# Tuning a minibinder against a BolA family protein

The target is a BolA family transcriptional regulator from Anaplasmataceae, possibly a single domain of it. Its site combines a helix face, a neighboring strand and histidine-rich loops. Every structure and outcome here is computed, and none has been measured.

Target sequence: MNITQEIEKKINDAINVHHISVIDESGDHAGHHFVSQSATSHIKLIVVSDDFSNMTSLARHKLIYKILEEEIKLIHAISLNLYTQDEYRLNK

Starting 91-residue binder: NIEDLFEPILIMPYRLPPSLIPGEDRYYRFLVDLKRNKDGESYLFFDLIDGDRYILVGVVRIPSFEEISDEAFLRMARRAARRAREVLARQ

Predicted structure:
């Protein structure tokens, strides 16, 4: 199972997911974030779940960070985009 | 270069609403990077998103990402917002 599939599996196993998207965005953070494009992938993770309701942004990030602690070691950088269904509708 | 001194871990897009900033009526959008230096110390880097550019407005050493409280994080974000206001006012 590749890293993308493992991320999707772990998140789906841990919380109730309405939508999940795992996007390889190596190089998209050019400029101040020139973080070793030659060394690792940069992944954008989008998770839509109403389990995030009543959670601060920091709490949501801590939850996902804990769920993915092993996978994060294998990825140079991961951007977490964590929404409830209502929030996602407004940010589309 | 200087960015080679820190290993990036996590990027957290963050929007600080004016309701959480005394005397402010605008949002500040940040990219907040969790990074670790060669000694294993964790840092949060607050980059103001200003159109097409990113402006570093805060660097804070933290004991660990797991241990920072919402209150401590909000204080860091407010400090970054004050610096952002100063930077934007000079343009």
């Amino acid at each position: 199972m590749n890293i993308t599939q493992e991320i999707e599996k772990k998140i789906n196993d841990a919380i109730n997911v309405h939508h999940i998207s795992v996007i390889d965005e190596s190089g998209d953070h050019a400029g101040h974030h020139f973080v070793s494009q030659s060394a690792t992938s940069h992944i954008k993770l989008i998770v839509v779940s109403d389990d995030f309701s009543n959670m601060t942004s920091l709490a949501r990030h801590k939850l996902i960070y804990k769920i993915l602690e092993e996978e994060i070691k294998l990825i140079h950088a991961i951007s977490l985009n964590l929404y409830t269904q209502d929030e996602y509708r407004l940010n589309k | 270069n200087i960015e080679d001194l820190f290993e990036p871990i996590l990027i957290m897009p963050y929007r600080l609403p004016p309701s959480l900033i005394p005397g402010e009526d605008r949002y500040y959008r940040f990219l907040v990077d969790l990074k670790r230096n060669k000694d294993g110390e964790s840092y949060l880097f607050f980059d103001l998103i200003d159109g097409d550019r990113y402006i570093l407005v805060g660097v804070v050493r933290i004991p660990s990402f797991e241990e920072i409280s919402d209150e401590a994080f909000l204080r860091m974000a407010r400090r970054a917002a004050r610096r952002a206001r100063e930077v934007l006012a000079r343009q």

The target's helix presents L58, H61, K62 and Y65, with T56 just before it, while its strand pairs with the binder's first strand through I78 and L80. Each candidate is made from the incumbent, the best design so far, and its changes carry forward only if it ranks better.

## 1. F65Y + E66P

In a binder loop, F65 lies against target L58, H61, K62 and Y65, and the backbone of E66 hydrogen-bonds to target K62. Would F65Y + E66P hurt how the binder sticks?

Result: Yes, it's predicted to hurt. No reliable bound structure emerges. The added hydroxyl may be awkward to bury, or proline may distort the loop, but the two effects cannot be separated.

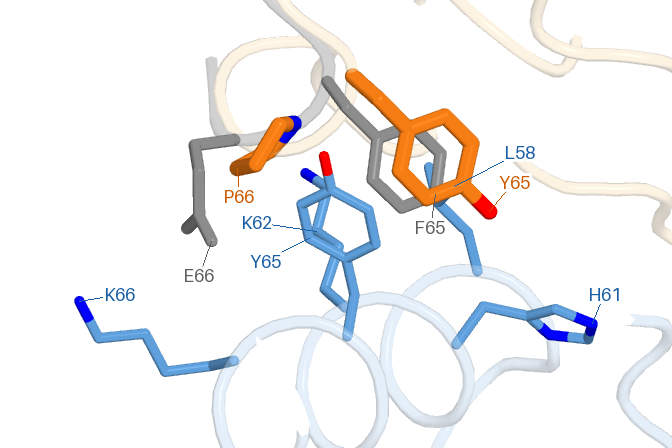
F65Y + E66P is shown near target L58, H61, K62 and Y65, with old side chains gray, new ones orange and target residues blue. These views use one predicted model apiece and draw its polar contacts as dashes; a bond that most other predictions lack is treated as absent in the text.

## 2. D47P + F73W

Binder D47, in the third strand, grazes target H32 and H33, while F73, in the binder's helix, rests on target L58. Is binding enhanced by D47P + F73W?

Result: No, predicted binding is diminished. The binder's placement becomes uncertain. Proline could disrupt the strand, and tryptophan could crowd target L58.

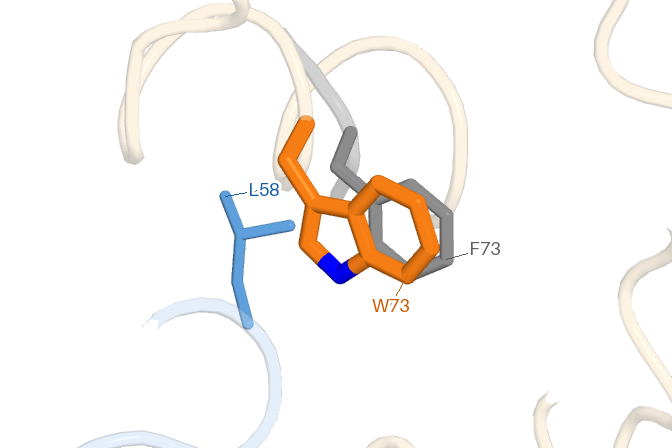
F73W is shown beside target L58.

## 3. M12R + L31H

The binder's first-strand M12 sits against target H61, and its second-strand L31 brushes target H32. Does M12R + L31H bind better or worse than the incumbent?

Result: Far worse; predicted binding drops sharply. There is no dependable complex to inspect. Both changes replace hydrophobic side chains with polar ones, and burying arginine's charge may be costly, though neither is tested alone.

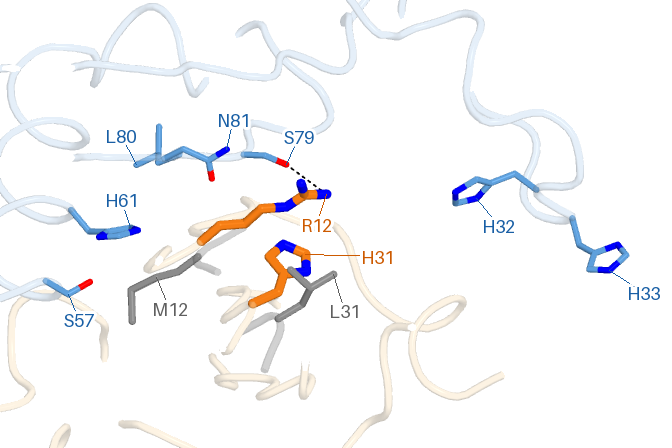
M12R + L31H appears with target residues including H32, S57, H61 and L80.

## 4. I9W + D47T

Binder I9, in the first strand, contacts target Y65, while D47 only skims target H32 and H33. Does I9W + D47T bind more tightly or more loosely?

Result: Neither; it is expected to bind about as well. W9 meets target A77 and forms backbone hydrogen bonds with target H76 and I78, while T47 has no lasting contact. The strand pairing may offset the lost packing on target Y65.

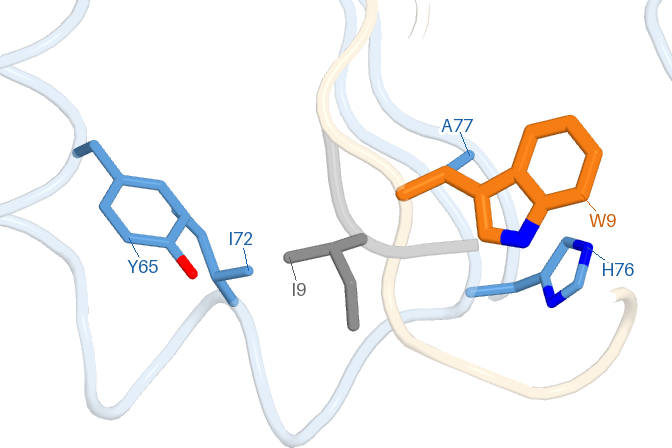
I9W is shown among target Y65, I72, H76 and A77.

## 5. L10N

Binder L10, also in the first strand, nestles against target Y65 and L80. Is L10N an upgrade?

Result: No, a predicted downgrade. The binder has no convincing docked position. Leucine likely fills a hydrophobic space between the target's helix and strand, where asparagine's amide would lack hydrogen-bond partners.

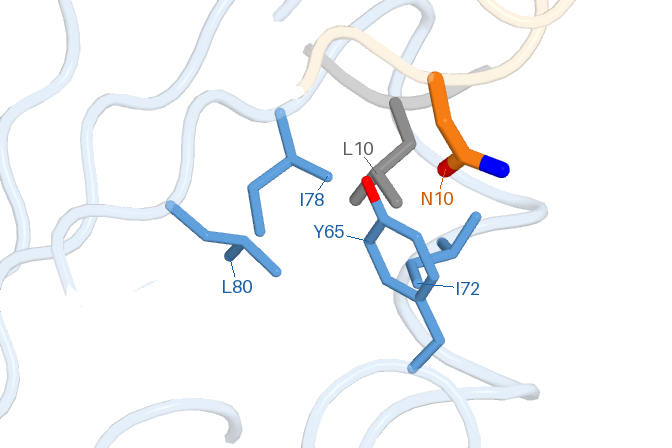
L10N appears with target Y65, I72, I78 and L80.

## 6. D47Q + I68W

Binder loop residue I68 touches target L58 and hydrogen-bonds through its backbone to K62. Binder D47 lies at the fringe of target H32 and H33. Would D47Q + I68W hurt binding?

Result: Yes, it's expected to hurt. The complex is too uncertain to assign contacts. Tryptophan may be too bulky beside the target's helix, although the glutamine could also contribute.

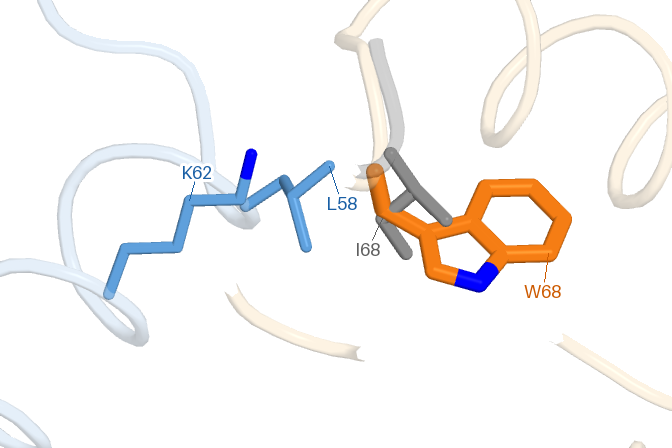
I68W is shown beside target L58 and K62.

## 7. D70E

D70, in the binder's helix, rests against target T56 and hydrogen-bonds to it. Is binding enhanced by D70E?

Result: Yes, predicted binding is enhanced, and this becomes the incumbent. E70 keeps both interactions with target T56 and also reaches L58. Its extra methylene plausibly adds packing without sacrificing the hydrogen bond. The gain comes even though binder I9 loses contact with target Y65, and binder I68 with target L58.

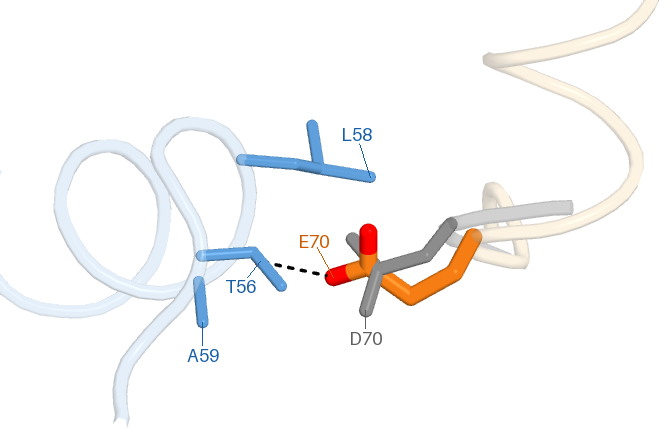
D70E appears with target T56, L58 and A59.

## 8. E3R

Binder E3, in the N-terminal loop, makes only glancing contact with target H33. Does E3R bind better or worse than the incumbent?

Result: Neither, the prediction is about the same. R3 touches target H33 just as lightly, probably too little for the charge reversal to matter.

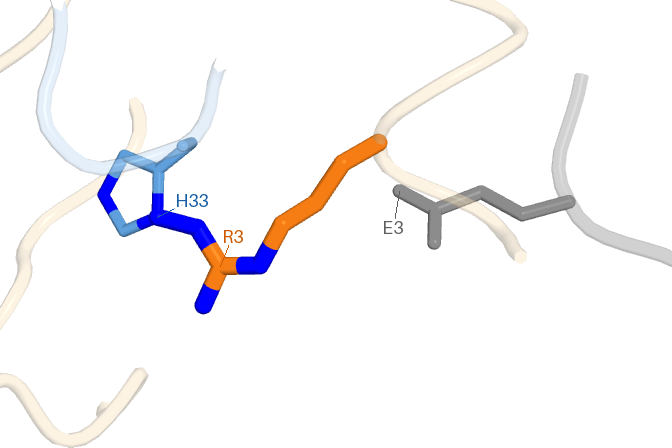
E3R is shown near target H33, with the old binder laid onto the new pose.

## 9. V87R

V87, late in the binder's helix, has no stable contact with the target. Does V87R bind more tightly or more loosely?

Result: Neither; modelled binding holds about level. R87 also stays clear of the target, which likely explains why a long, charged side chain is tolerated.

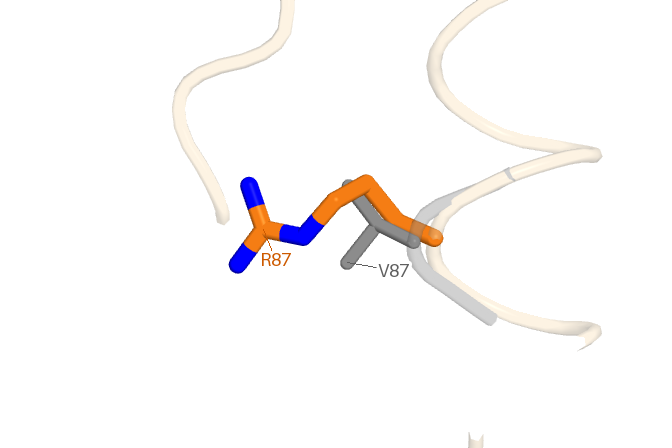
V87R is shown with no target residue close enough to draw.

## 10. I68L

In the incumbent, loop residue I68 holds target K62 through a backbone hydrogen bond. Is I68L an upgrade?

Result: No, more of a predicted sidegrade. L68 keeps that bond and restores packing against target L58. Similarly sized aliphatic residues seem interchangeable here, and an added contact need not bring a gain.

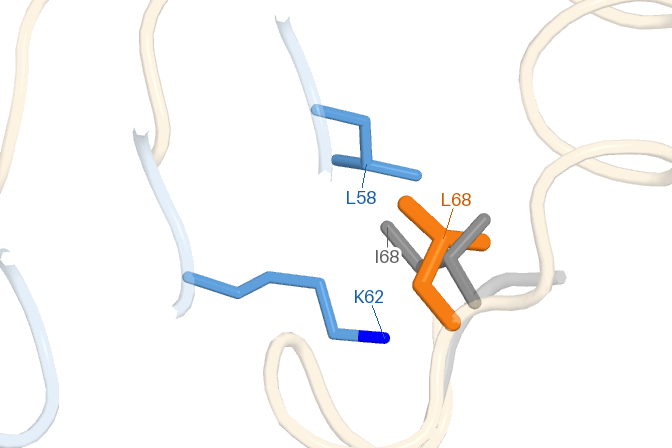
I68L appears beside target L58 and K62.

## 11. E70D + V87L

In the binder's helix, E70 hydrogen-bonds to target T56 and lies against T56 and L58, while V87 is away from the interface. Would E70D + V87L hurt binding?

Result: Yes, it's predicted to hurt. D70 retains target T56 but loses L58, and binder L10 slips off target Y65. L87 makes no lasting contact. Since this reverses candidate 7, the shorter acid is the likelier cause.

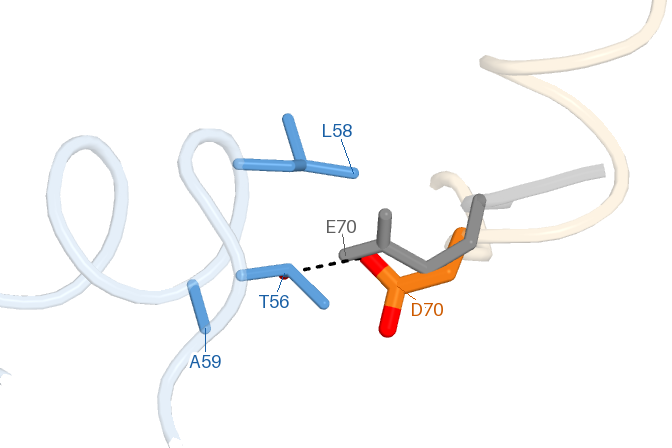
E70D is shown with target T56, L58 and A59.

## 12. F65Q

From its loop, the ring of binder F65 spans target L58, H61, K62 and Y65. Is binding enhanced by F65Q?

Result: No, predicted binding is greatly diminished. No trustworthy bound arrangement remains. This single change isolates the position, suggesting that a flexible, polar amide cannot replace a broad hydrophobic ring against the target's helix.

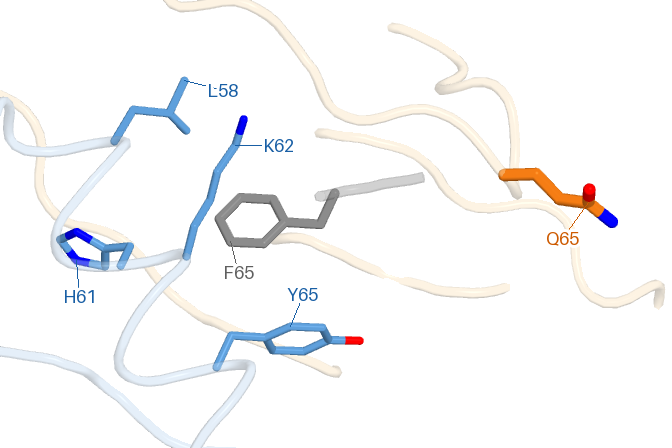
F65Q is laid onto the earlier design's pose beside target L58, H61, K62 and Y65.

## 13. Y54M + F65V

Binder Y54, in the fourth strand, leans on target G31, and F65 covers target L58, H61, K62 and Y65. Does Y54M + F65V bind better or worse?

Result: Worse; computed binding drops. M54 has no persistent contact, and V65 merely grazes target K62. Binder M12 also loses target S57, binder L34 loses target Y65, and binder E66 loses its backbone bond to target K62. Valine may be too small to stand in for the ring, though Y54M could share the blame.

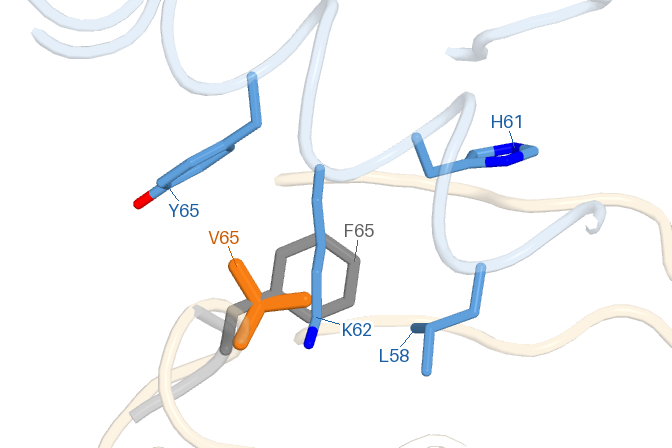
F65V appears with target L58, H61, K62 and Y65.

## 14. E3R + D33I

Binder E3 brushes target H33, while D33, in the second strand, touches and hydrogen-bonds to target H32. Does E3R + D33I bind more tightly or more loosely?

Result: More tightly, by prediction, and both changes enter the incumbent. Neither new residue holds a steady target contact, so contacts don't explain the gain. E3R alone is neutral in candidate 8, which points to D33I, by itself or together with R3. Isoleucine's preference for strands may help.

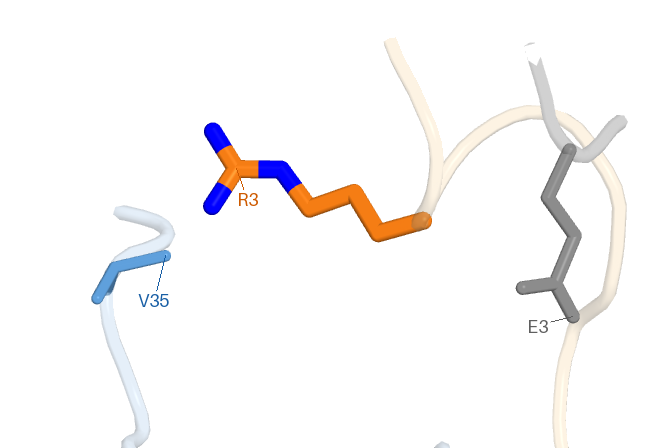
E3R is shown near target V35, with the old binder laid onto the new pose.

## 15. Y27D + K35A

Neither Y27, in a binder loop, nor K35, in the second strand, consistently touches the target. Is Y27D + K35A an upgrade?

Result: Yes, a predicted upgrade, and both changes carry forward. D27 stays off the target, but A35 now meets target F34, as do binder R3, F6 and P8. Trimming lysine to alanine plausibly makes room for that aromatic ring, although a contribution from Y27D cannot be excluded.

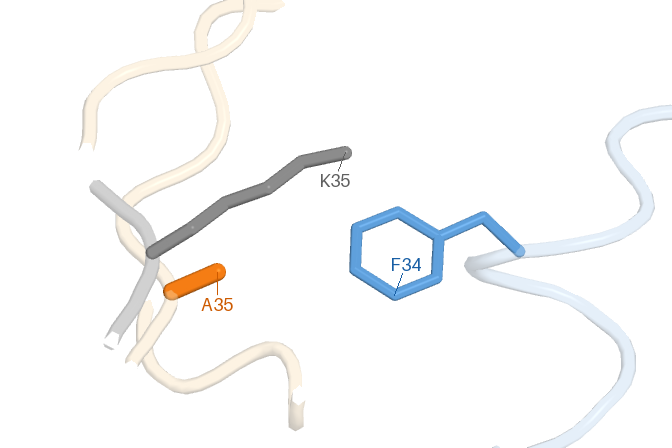
K35A appears beside target F34.

## 16. L34Q

Binder L34, in the second strand, presses against target Y65. Would L34Q hurt binding?

Result: Yes, it's expected to hurt. Q34 scarcely reaches target Y65, and binder R36 loses its hydrogen bond to that tyrosine. Leucine's nonpolar surface probably suits the ring better and helps align the nearby bond.

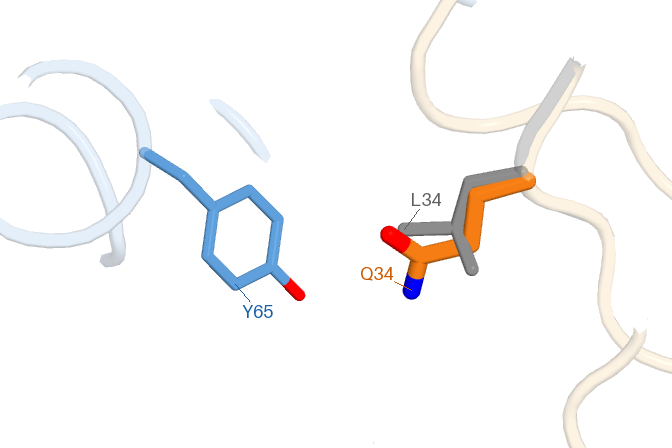
L34Q is shown beside target Y65.

## 17. P8E

Binder P8, in the first strand, now rests on target F34. Is binding enhanced by P8E?

Result: No, modelled binding is diminished. E8 contacts target K73 instead, and binder I9 gains packing on target H76 and A77 plus a backbone bond to H76. Meanwhile, binder I11, A35 and Y54 lose target V35, F34 and G31, respectively. The new contacts apparently fail to repay the loss of that largely hydrophobic patch.

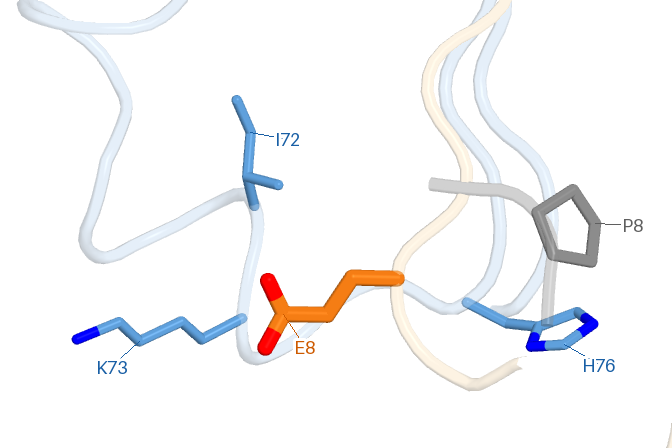
P8E appears near target I72, K73 and H76, with the old binder laid onto the new pose.

## 18. A35M + E70S

The binder's strand residue A35 touches target F34, and its helix residue E70 contacts target T56 and L58, hydrogen-bonding to the former. Does A35M + E70S bind better or worse?

Result: Worse; predicted binding drops. M35 has no stable contact, and S70 only skims target L58. Binder F6 and Y54 lose target F34 and G31, respectively, and binder D47 loses a hydrogen bond to target H32. Methionine may crowd out the target's ring, serine may be too short, or both.

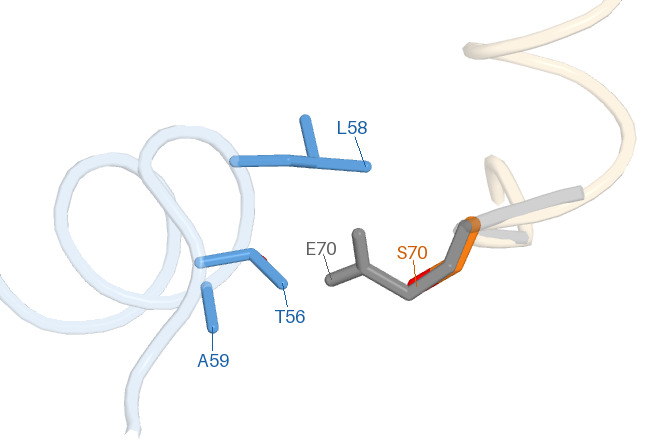
E70S is shown with target T56, L58 and A59.

## 19. I33L + F65E

In the incumbent, second-strand I33 lies against target F34, and loop residue F65 against target L58, H61, K62 and Y65. Does I33L + F65E bind more tightly or more loosely?

Result: Far more loosely, according to the prediction. The binder cannot be placed reliably. I33L is not tested alone, but the resemblance to F65Q suggests that losing the ring is the main problem, even with target K62 nearby as a possible charge partner.

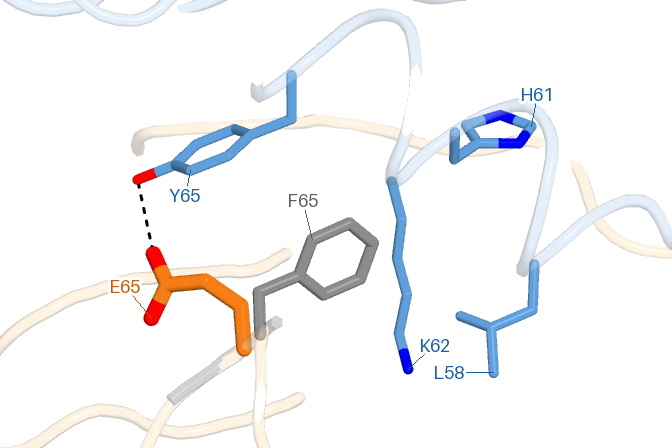
F65E appears with target L58, H61, K62 and Y65.

## What does this target want from a binder?

The best design is candidate 15, carrying E3R + Y27D + D33I + K35A + D70E. It is predicted to bind far better than the start, with a confidently modelled interface.

Final sequence: NIRDLFEPILIMPYRLPPSLIPGEDRDYRFLVILARNKDGESYLFFDLIDGDRYILVGVVRIPSFEEISEEAFLRMARRAARRAREVLARQ

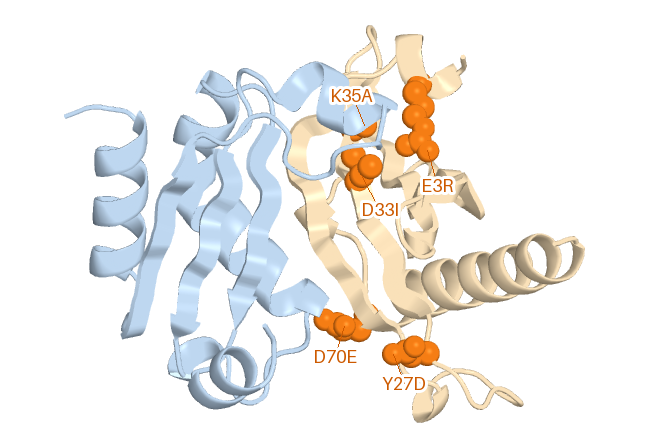
The whole final complex shows the target in pale blue, the binder in pale orange and the side chains that differ from the start as orange spheres.

Against the target's helix, the predictions favor phenylalanine at binder position 65, since every candidate replacing it fares worse. They also favor leucines at binder 10 and 34 against target Y65, and glutamate at binder 70, long enough to reach target L58 while bonding to T56. Binder M12 and F73 add hydrophobic packing, though they are changed only in pairs. The backbones of binder 66 and 68 hold target K62, with isoleucine or leucine acceptable at 68.

Along the target's strand, the favored design pairs the backbones of binder I9 and I11 with target I78 and L80. Around target F34, it offers a mostly nonpolar cradle that includes binder F6, proline at 8, isoleucine at 33 and a small alanine at 35. Binder L31, D47 and Y54 meet the loop around target H32.

The predictions argue against polar or charged replacements at binder 8, 10, 34 and 65, and against shortening 70. Paired changes give weaker warnings about arginine at 12, bulk at 35, tryptophan at 68 or 73, and proline at 47 or 66.